# Notebook: a minibinder against a nematode galectin

A single tryptophan, on a helical stretch of the target, gives this site its character: a broad aromatic surface among polar and charged neighbors. The target is a galectin from Caenorhabditis briggsae, and the sequence shown may be one domain of it. Galectins are best known as proteins that bind galactose-containing sugars.

Target sequence: MEDFPHSLCATWHLPIAQNLHEIKFVHLVGVGATVIHVDGEVVLHRSSYSGKSGKDHFQIKSADCLITVISTATIHECILYVNGKRFSEYAKWYSNHFATWKPKIVGVDIRVVLDKSTMELWANGRVVECTTNFTESGTIRNFELDPNMKIPSAIVTSDKEYSNHTLMVDGEMVPLFEEIDEKEHKLEF

The binder is a 67-residue minibinder built from three helices.

Starting design: MKKKKRKKKFFKKLFEFFKDYNKPKGLTNKEMKELLKELFEKLSKQFSEDDREFIEEVLEEALKKFE

Computed backbone of the complex, before any changes:
Amino acid sequence: MEDFPHSLCATWHLPIAQNLHEIKFVHLVGVGATVIHVDGEVVLHRSSYSGKSGKDHFQIKSADCLITVISTATIHECILYVNGKRFSEYAKWYSNHFATWKPKIVGVDIRVVLDKSTMELWANGRVVECTTNFTESGTIRNFELDPNMKIPSAIVTSDKEYSNHTLMVDGEMVPLFEEIDEKEHKLEF
Amino acid sequence: MKKKKRKKKFFKKLFEFFKDYNKPKGLTNKEMKELLKELFEKLSKQFSEDDREFIEEVLEEALKKFE
């Protein structure tokens, strides 16, 4: 039975500052038809290969994005670049500059983001007001995670490792959330 | 004072992170100074009144590095 053209499909979750964006890529191998969605909206489509094939540029906010398709005899692979970095390298850069947590409150995830260069804090994209106090070994930043539930929360930063921050929600430590632990997307024959 | 030294350590590391983050943007010294002033304004609102004079002092020292 002759098969239809193979679909190369990929999804990335791209953090930019306080926001998380979803990138969906669909590419019909052999035909070259391509569709890219960002946050559910089509940002690029084409029905077939164009001259220099396999490179699709688009922009999300301040980020320059490029998806490339690399093909061998047995493997088709799509690679996302963000500001000239492979997605994995961008993710490492992001985690160096932003800390992310996803505490679950009454069955609902809340995405908490700290900008390490400004100390600005967001919950689900909304700026969070906090009170900061010096401690014996660093700082503690107190805030309420959910304004309706008034859940006491804090970020603890030590003098020793400024880049490491610990989130406490209702007295419990919340582990860091890695936005990106994604392998490059492949279609093997 | 021992406590003052520890408080300065916090801002020193924050300032280094601030520079590292903004360095690739190619900002002028004037633009960097404006961003730094905005940073410290937001930070002073988070801290107690007793710490605000100290924070202003640290800001003044940090701004001199962009002269």

Every structure and every effect on binding described here is computed, not measured.

The tryptophan is the target's Trp93. In the starting model, the binder's Tyr21 lies against it and against His97 and Phe98. Further along helix 1, Phe17, Leu14 and Phe10 cover a stretch running through Ser117, Met119 and Tyr162 to Phe134. Helix 2 adds Lys42, which pairs with Glu120, and Gln46, which hydrogen-bonds with Thr132 and Arg141. Phe47, in the loop that follows, rests on Thr132 and Phe134.

Each round makes one or two substitutions in the reference, the best design so far. A variant that ranks better becomes the new reference; otherwise the reference stands.

## Round 1: D20L and Y21H

The substitutions D20L and Y21H fall side by side on helix 1. Together they rank far worse, and the reference stands. In the reference, Asp20 hydrogen-bonds to the target's His97, while Tyr21 lies against Trp93, His97, Phe98 and Ser117. The variant has no reliably modelled placement, so no new contacts can be read. Leucine cannot replace the hydrogen bond made by the aspartate side chain, which may contribute, but the pair leaves the two effects unseparated.

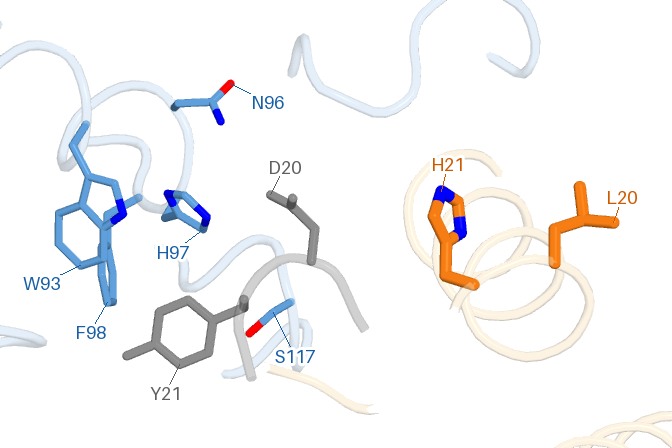
Close-up of D20L and Y21H laid onto the earlier design's pose, with old side chains gray, new ones orange, and the target's Trp93, Asn96, His97, Phe98 and Ser117 blue. Each close-up shows one of several predicted models, with close polar atoms joined by dashes; the discussion ignores those that don't recur across predictions.

## Round 2: K13F

K13F replaces a charged helix 1 residue with an aromatic one. It is predicted to diminish binding greatly, so the reference is unchanged. Lys13 rests against the target's Tyr162; with phenylalanine the model no longer settles on a trustworthy pose. An aromatic side chain could in principle also sit against a tyrosine, so the known contact does not explain the size of the drop.

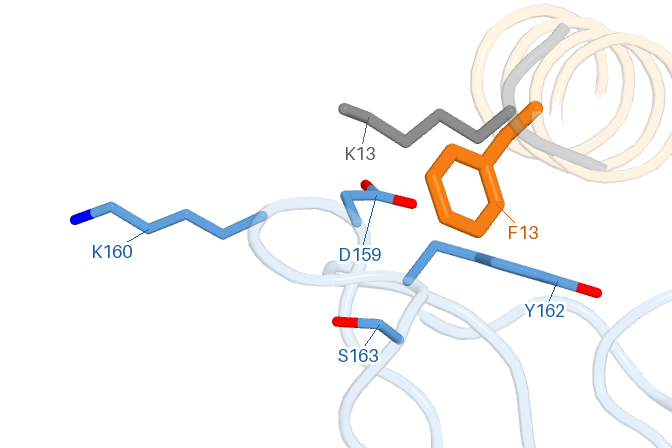
Close-up of K13F laid onto the earlier design's pose, with the target's Asp159, Lys160, Tyr162 and Ser163.

## Round 3: L43A

L43A trims a side chain on helix 2. The variant ranks worse, though not drastically, and is set aside. Leu43 sits against the target's Met119, and Ala43 keeps no steady contact there. Small gains appear elsewhere: the backbone of Arg6 hydrogen-bonds to Tyr162, Lys9 reaches the same tyrosine, and Leu14 touches Thr118. They do not make up the difference. The likely reason is size, since alanine is too short to cover Met119 as leucine does.

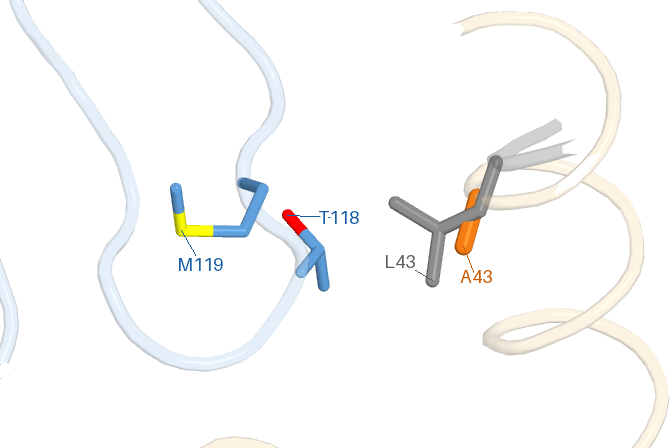
Close-up of L43A, with the target's Thr118 and Met119.

## Round 4: K7E and F10G

K7E reverses a charge near the start of helix 1, and F10G removes a whole side chain one turn further on. The pair ranks far worse; the reference remains. Lys7 lies along the target's Phe134, and Phe10 covers Met119, Phe134, Thr139 and Tyr162. The variant's pose is too uncertain to show what replaces them. Glycine has no side chain with which to fill Phe10's place, a plausible part of the loss, but K7E may matter too.

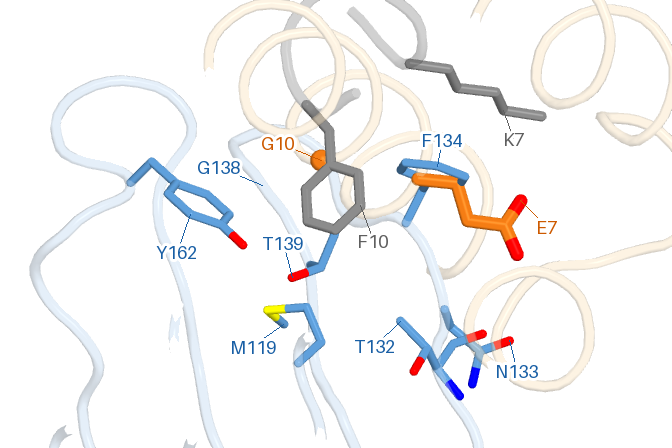
Close-up of K7E and F10G laid onto the earlier design's pose, with the target's Met119, Thr132, Asn133, Phe134, Gly138, Thr139 and Tyr162.

## Round 5: F17Y and F47A

F17Y adds a hydroxyl on helix 1, while F47A cuts back an aromatic in the loop after helix 2. This combination is predicted to diminish binding by a large margin and is not kept. Phe17 touches the target's His97, Lys116, Ser117, Tyr162 and Ser163; Phe47 rests on Thr132 and Phe134. Neither set of contacts can be traced in the variant, which lacks a dependable pose. Alanine is much smaller than phenylalanine and probably leaves Phe134 less covered, though F17Y cannot be cleared of blame.

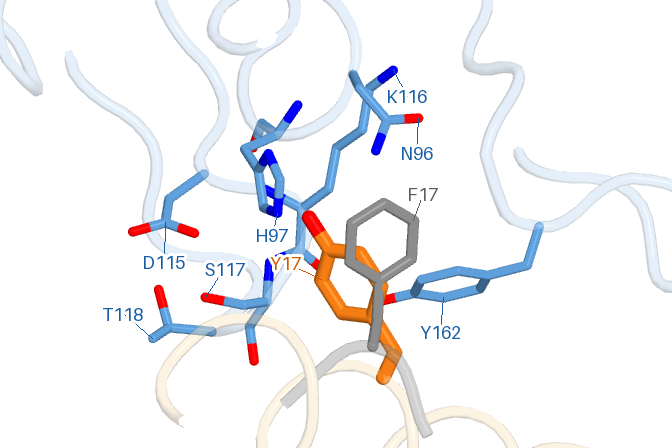
Close-up of F17Y laid onto the earlier design's pose, with the target's Asn96, His97, Asp115, Lys116, Ser117, Thr118 and Tyr162.

## Round 6: F17L and F18Y

F17L and F18Y alter two neighboring phenylalanines on helix 1. Together they rank far worse, leaving the reference in place. Phe17 has the broad set of contacts described in the previous round, whereas Phe18 only grazes the target's Ser117. Once again the variant cannot be placed with confidence. F18Y puts a polar hydroxyl on an apolar ring, which may be unwelcome, but this round cannot assign the loss to either substitution.

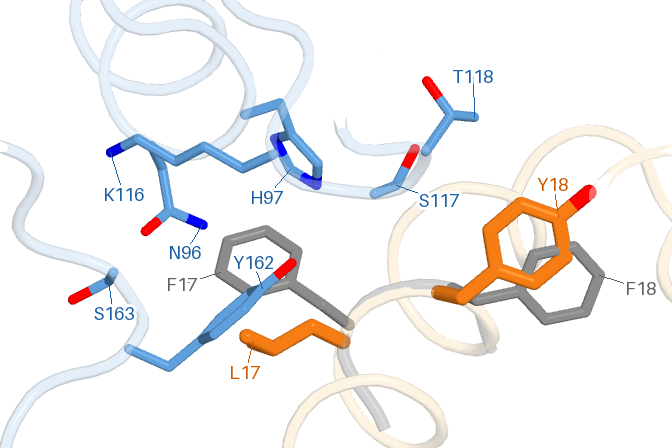
Close-up of F17L and F18Y laid onto the earlier design's pose, with the target's Asn96, His97, Lys116, Ser117, Thr118, Tyr162 and Ser163.

## Round 7: L14K and T28S

L14K places a charge in the middle of helix 1, and T28S makes a small change in a loop. The pair is predicted to boost binding and becomes the new reference. Leu14 lies against the target's Ser117, Met119 and Tyr162. Lys14 gives up Tyr162, keeps the other two, and its side chain hydrogen-bonds to the backbone of Lys116. Residue 28 has no steady target contact before or after. Lysine probably suits this place because its long chain can cover Met119 while its charged end meets a polar backbone group, although T28S was not tested apart.

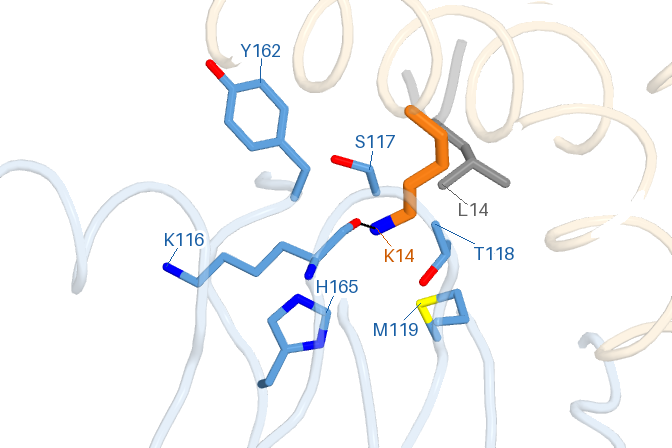
Close-up of L14K, with the target's Lys116, Ser117, Thr118, Met119, Tyr162 and His165.

## Round 8: K14Y and D20K

K14Y revisits the position just changed, and D20K reverses a charge two turns further along helix 1. The variant ranks worse, so both are dropped. Tyr14 sits against the target's Met119 and Tyr162 but loses the hydrogen bond to Lys116's backbone and the contact with Ser117. Residue 20 shows no steady contact in either model. Gln46 gains a side-chain hydrogen bond to the backbone of Thr118, while Arg6 loses Glu136 and Leu43 loses Thr118. The missing lysine hydrogen bond may account for part of the decline; D20K's share is unknown.

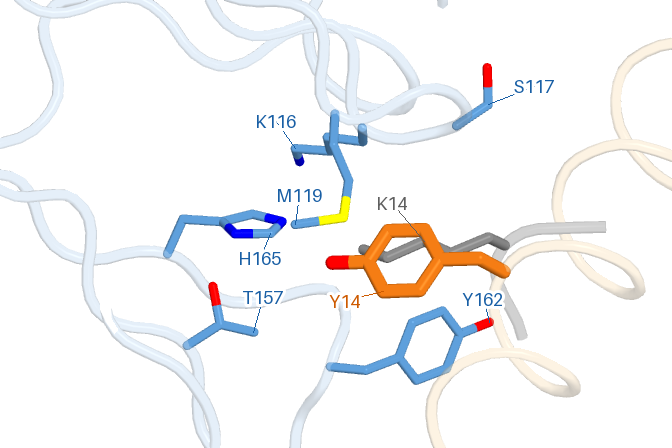
Close-up of K14Y, with the target's Lys116, Ser117, Met119, Thr157, Tyr162 and His165.

## Round 9: F10L and S48A

F10L exchanges an aromatic for an aliphatic side chain on helix 1, and S48A removes a hydroxyl in the loop before helix 3. The result ranks far worse and is rejected. In the current reference, Phe10 rests on the target's Met119, Phe134 and Thr139, while Ser48 has no steady contact. The variant yields no reliable pose. Leucine lacks the flat ring that phenylalanine can set against Phe134, a likely handicap, but S48A is not excluded as a cause.

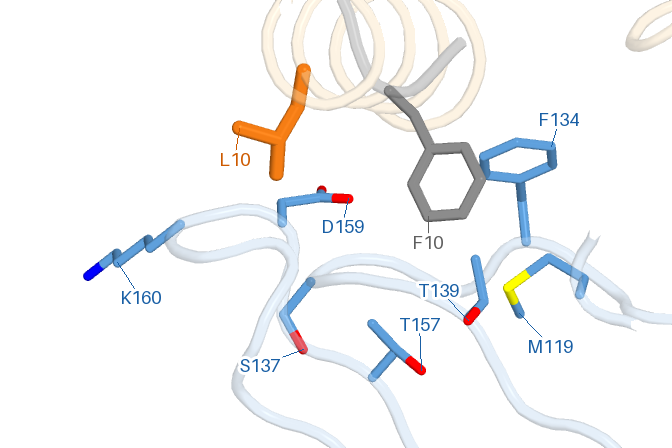
Close-up of F10L laid onto the earlier design's pose, with the target's Met119, Phe134, Ser137, Thr139, Thr157, Asp159 and Lys160.

## Round 10: F11W and F18M

F11W enlarges one helix 1 aromatic, and F18M replaces another with a flexible aliphatic chain. Binding is predicted to diminish sharply, and the reference holds. Phe11 lies against the target's Phe134 and Phe18 against Ser117, but the variant's own contacts cannot be trusted. Both substitutions change side-chain shape and size, so a poorer fit is possible at either position; the pair does not say which.

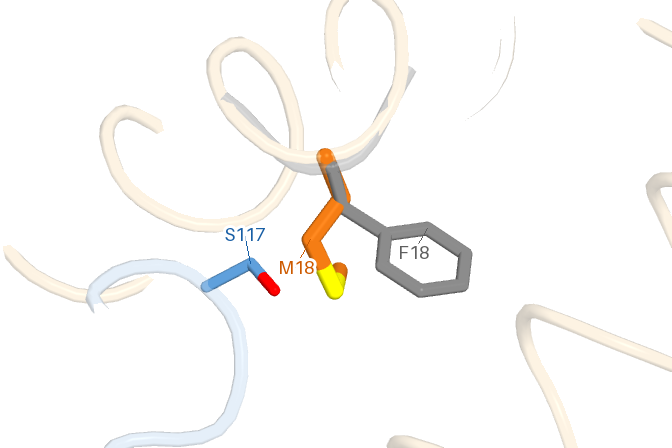
Close-up of F18M, with the target's Ser117.

## Round 11: F54Y

F54Y adds one hydroxyl on helix 3. Small as it is, the substitution ranks far worse and is not carried forward. Phe54 has no steady contact with the target, and the variant has no confident placement. The interface therefore offers no explanation. Phe54 may instead help pack the binder's own helices, where an added polar group could be costly.

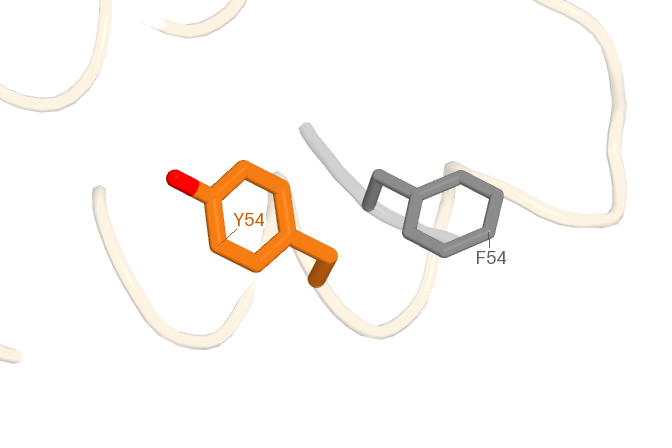
Close-up of F54Y laid onto the earlier design's pose, with no target residue close enough to be drawn.

## Round 12: S48P

S48P puts a proline into the loop before helix 3. It ranks far worse, and the reference stays. Ser48 makes no steady contact with the target, so no lost interaction accounts for this, and the variant's position is unresolved. Proline restricts the backbone, so the loop may no longer take the shape that the helices around it need.

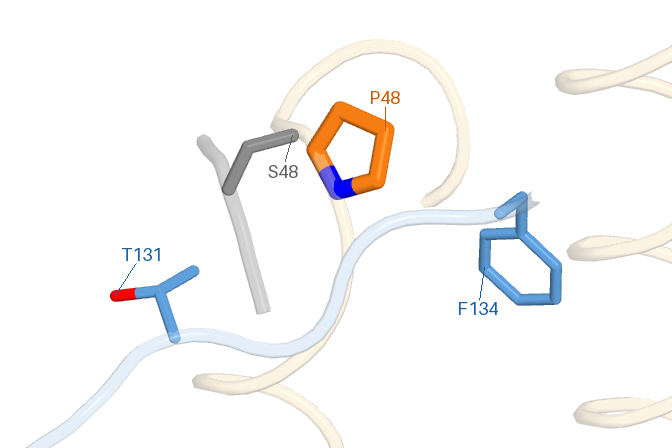
Close-up of S48P laid onto the earlier design's pose, with the target's Thr131 and Phe134.

## Round 13: F10Y

F10Y keeps the ring at position 10 and adds a hydroxyl. Tested alone, it is still predicted to diminish binding greatly, and it is discarded. Phe10 sits against the target's Met119, Phe134 and Thr139; the tyrosine variant has no dependable pose for comparison. The ring is retained, so the added polar group, or the room it takes up, is the probable problem in this largely apolar patch.

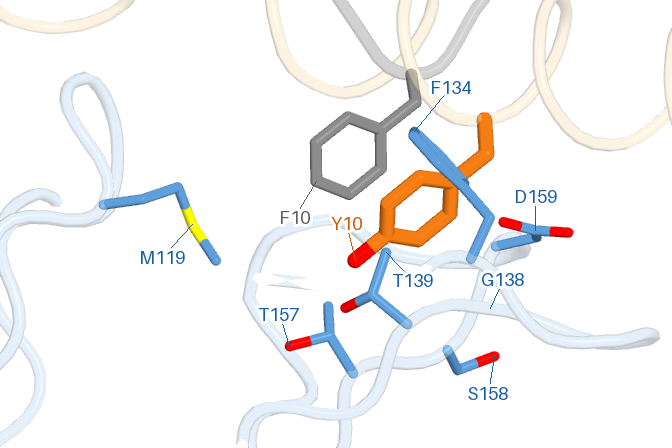
Close-up of F10Y laid onto the earlier design's pose, with the target's Met119, Phe134, Gly138, Thr139, Thr157, Ser158 and Asp159.

## Round 14: K19I and Y21K

K19I removes a charge from helix 1, and Y21K adds one two residues later. The pair ranks better and becomes the reference. Tyr21 lies against the target's Trp93, His97 and Phe98. Lys21 keeps all three, and adds a salt bridge with Asp115 and a hydrogen bond to Ser117. Residue 19 has no steady contact in either model. Elsewhere, Phe17 gains Ser163 and Gln46 loses its backbone hydrogen bond to Thr132. The positive charge beside Asp115 is the likeliest source of the gain, with K19I's part untested.

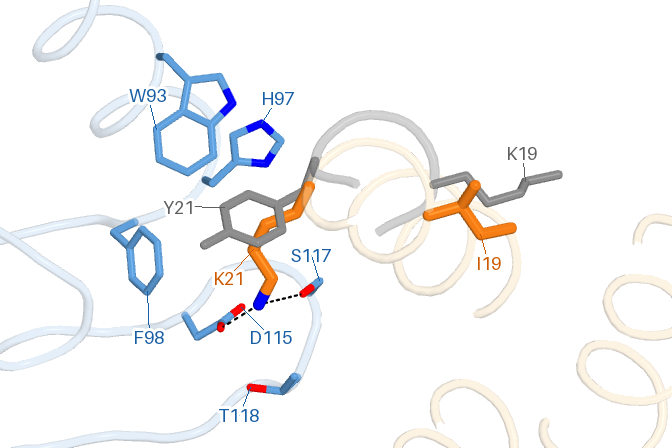
Close-up of K19I and Y21K, with the target's Trp93, His97, Phe98, Asp115, Ser117 and Thr118.

## Round 15: K13M and F47W

K13M neutralizes a helix 1 lysine, and F47W enlarges the loop aromatic. The variant ranks worse, and neither substitution is kept. Met13 still rests on the target's Tyr162, as Lys13 does. Trp47 retains Thr132 and Phe134 and adds Met119, while Gln46 regains its backbone hydrogen bond to Thr132. On contacts alone this looks like an improvement, so they do not explain the ranking. Tryptophan's extra bulk may carry a cost that the contacts do not show.

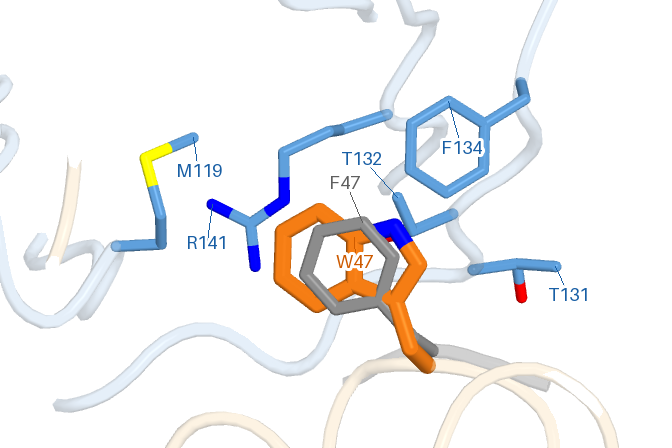
Close-up of F47W, with the target's Met119, Thr131, Thr132, Phe134 and Arg141.

## Round 16: F17L

F17L, seen earlier beside F18Y, now stands alone. It is predicted to boost binding, and the reference moves to this variant. Phe17 touches the target's Ser117 and Ser163; Leu17 touches Lys116 and Ser117 instead, and Arg6 now reaches Asp159. The contacts shift more than they grow, so the reason stays uncertain, though a smaller apolar side chain may simply fit better here. The earlier failure casts suspicion on F18Y, but the surrounding sequence has changed since then.

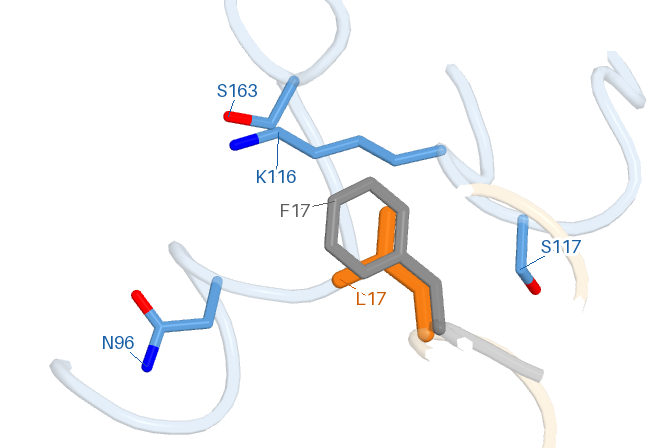
Close-up of F17L, with the target's Asn96, Lys116, Ser117 and Ser163.

## Round 17: K42F

K42F swaps a helix 2 lysine for an aromatic. It ranks far worse, and the reference is retained. Lys42 lies along the target's Thr118 and Glu120 and forms a salt bridge with Glu120. Phe42 keeps only Thr118. Lys14 gains a hydrogen bond to Tyr162's backbone, but Asp20 loses His97. Phenylalanine carries no charge to answer Glu120, which probably explains much of the loss.

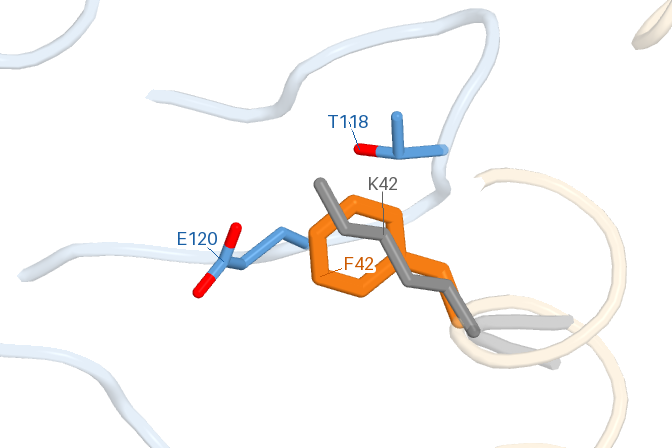
Close-up of K42F, with the target's Thr118 and Glu120.

## The design that stands

The best design is the one from Round 16, carrying L14K, F17L, K19I, Y21K and T28S. It ranks far better than the starting design, and its modelled interface is confident.

Final design: MKKKKRKKKFFKKKFELFIDKNKPKGLSNKEMKELLKELFEKLSKQFSEDDREFIEEVLEEALKKFE

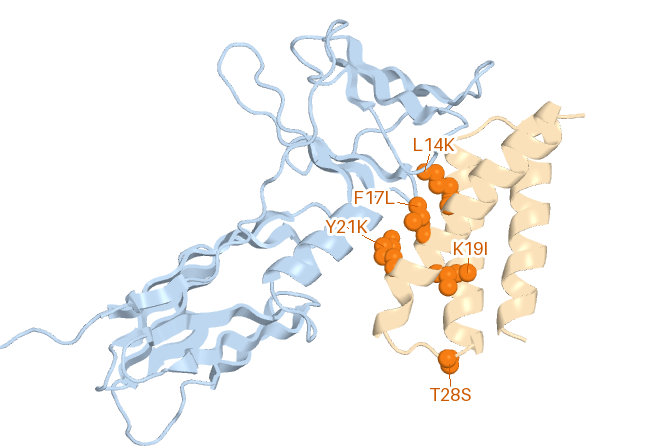
The whole final complex, with the target pale blue, the binder pale orange, and the side chains that differ from the start shown as orange spheres.

## What this target wants from a binder

The predictions favor a helix 1 that is apolar where it meets Phe134 and positively charged where it meets polar or acidic groups. Position 10 wants phenylalanine: tyrosine fails alone, and leucine and glycine fail in pairs. Position 14 favors lysine, which reaches Lys116's backbone while covering Met119. Position 21 also favors lysine, beside Trp93 and within reach of Asp115. Both lysines arrived with a second substitution, so their credit is probable rather than proven. At position 17, leucine is preferred to phenylalanine in the later background.

On helix 2, position 42 needs a positive charge for Glu120, and position 43 needs an apolar side chain larger than alanine to cover Met119. Phenylalanine at position 47 looks best for Thr132 and Phe134, though both alternatives were tested only in pairs. In the final model, Arg6 pairs with Asp159 and Gln46 hydrogen-bonds with Thr118, Thr132 and Arg141; neither position was varied.

The substitutions to avoid are phenylalanine at position 13, proline at position 48 and tyrosine at position 54. The last two positions lack steady target contacts, a reminder that a binder's own framework can matter as much as the surface it presents. Changes to Phe18 also deserve caution, since both were part of pairs that ranked far worse.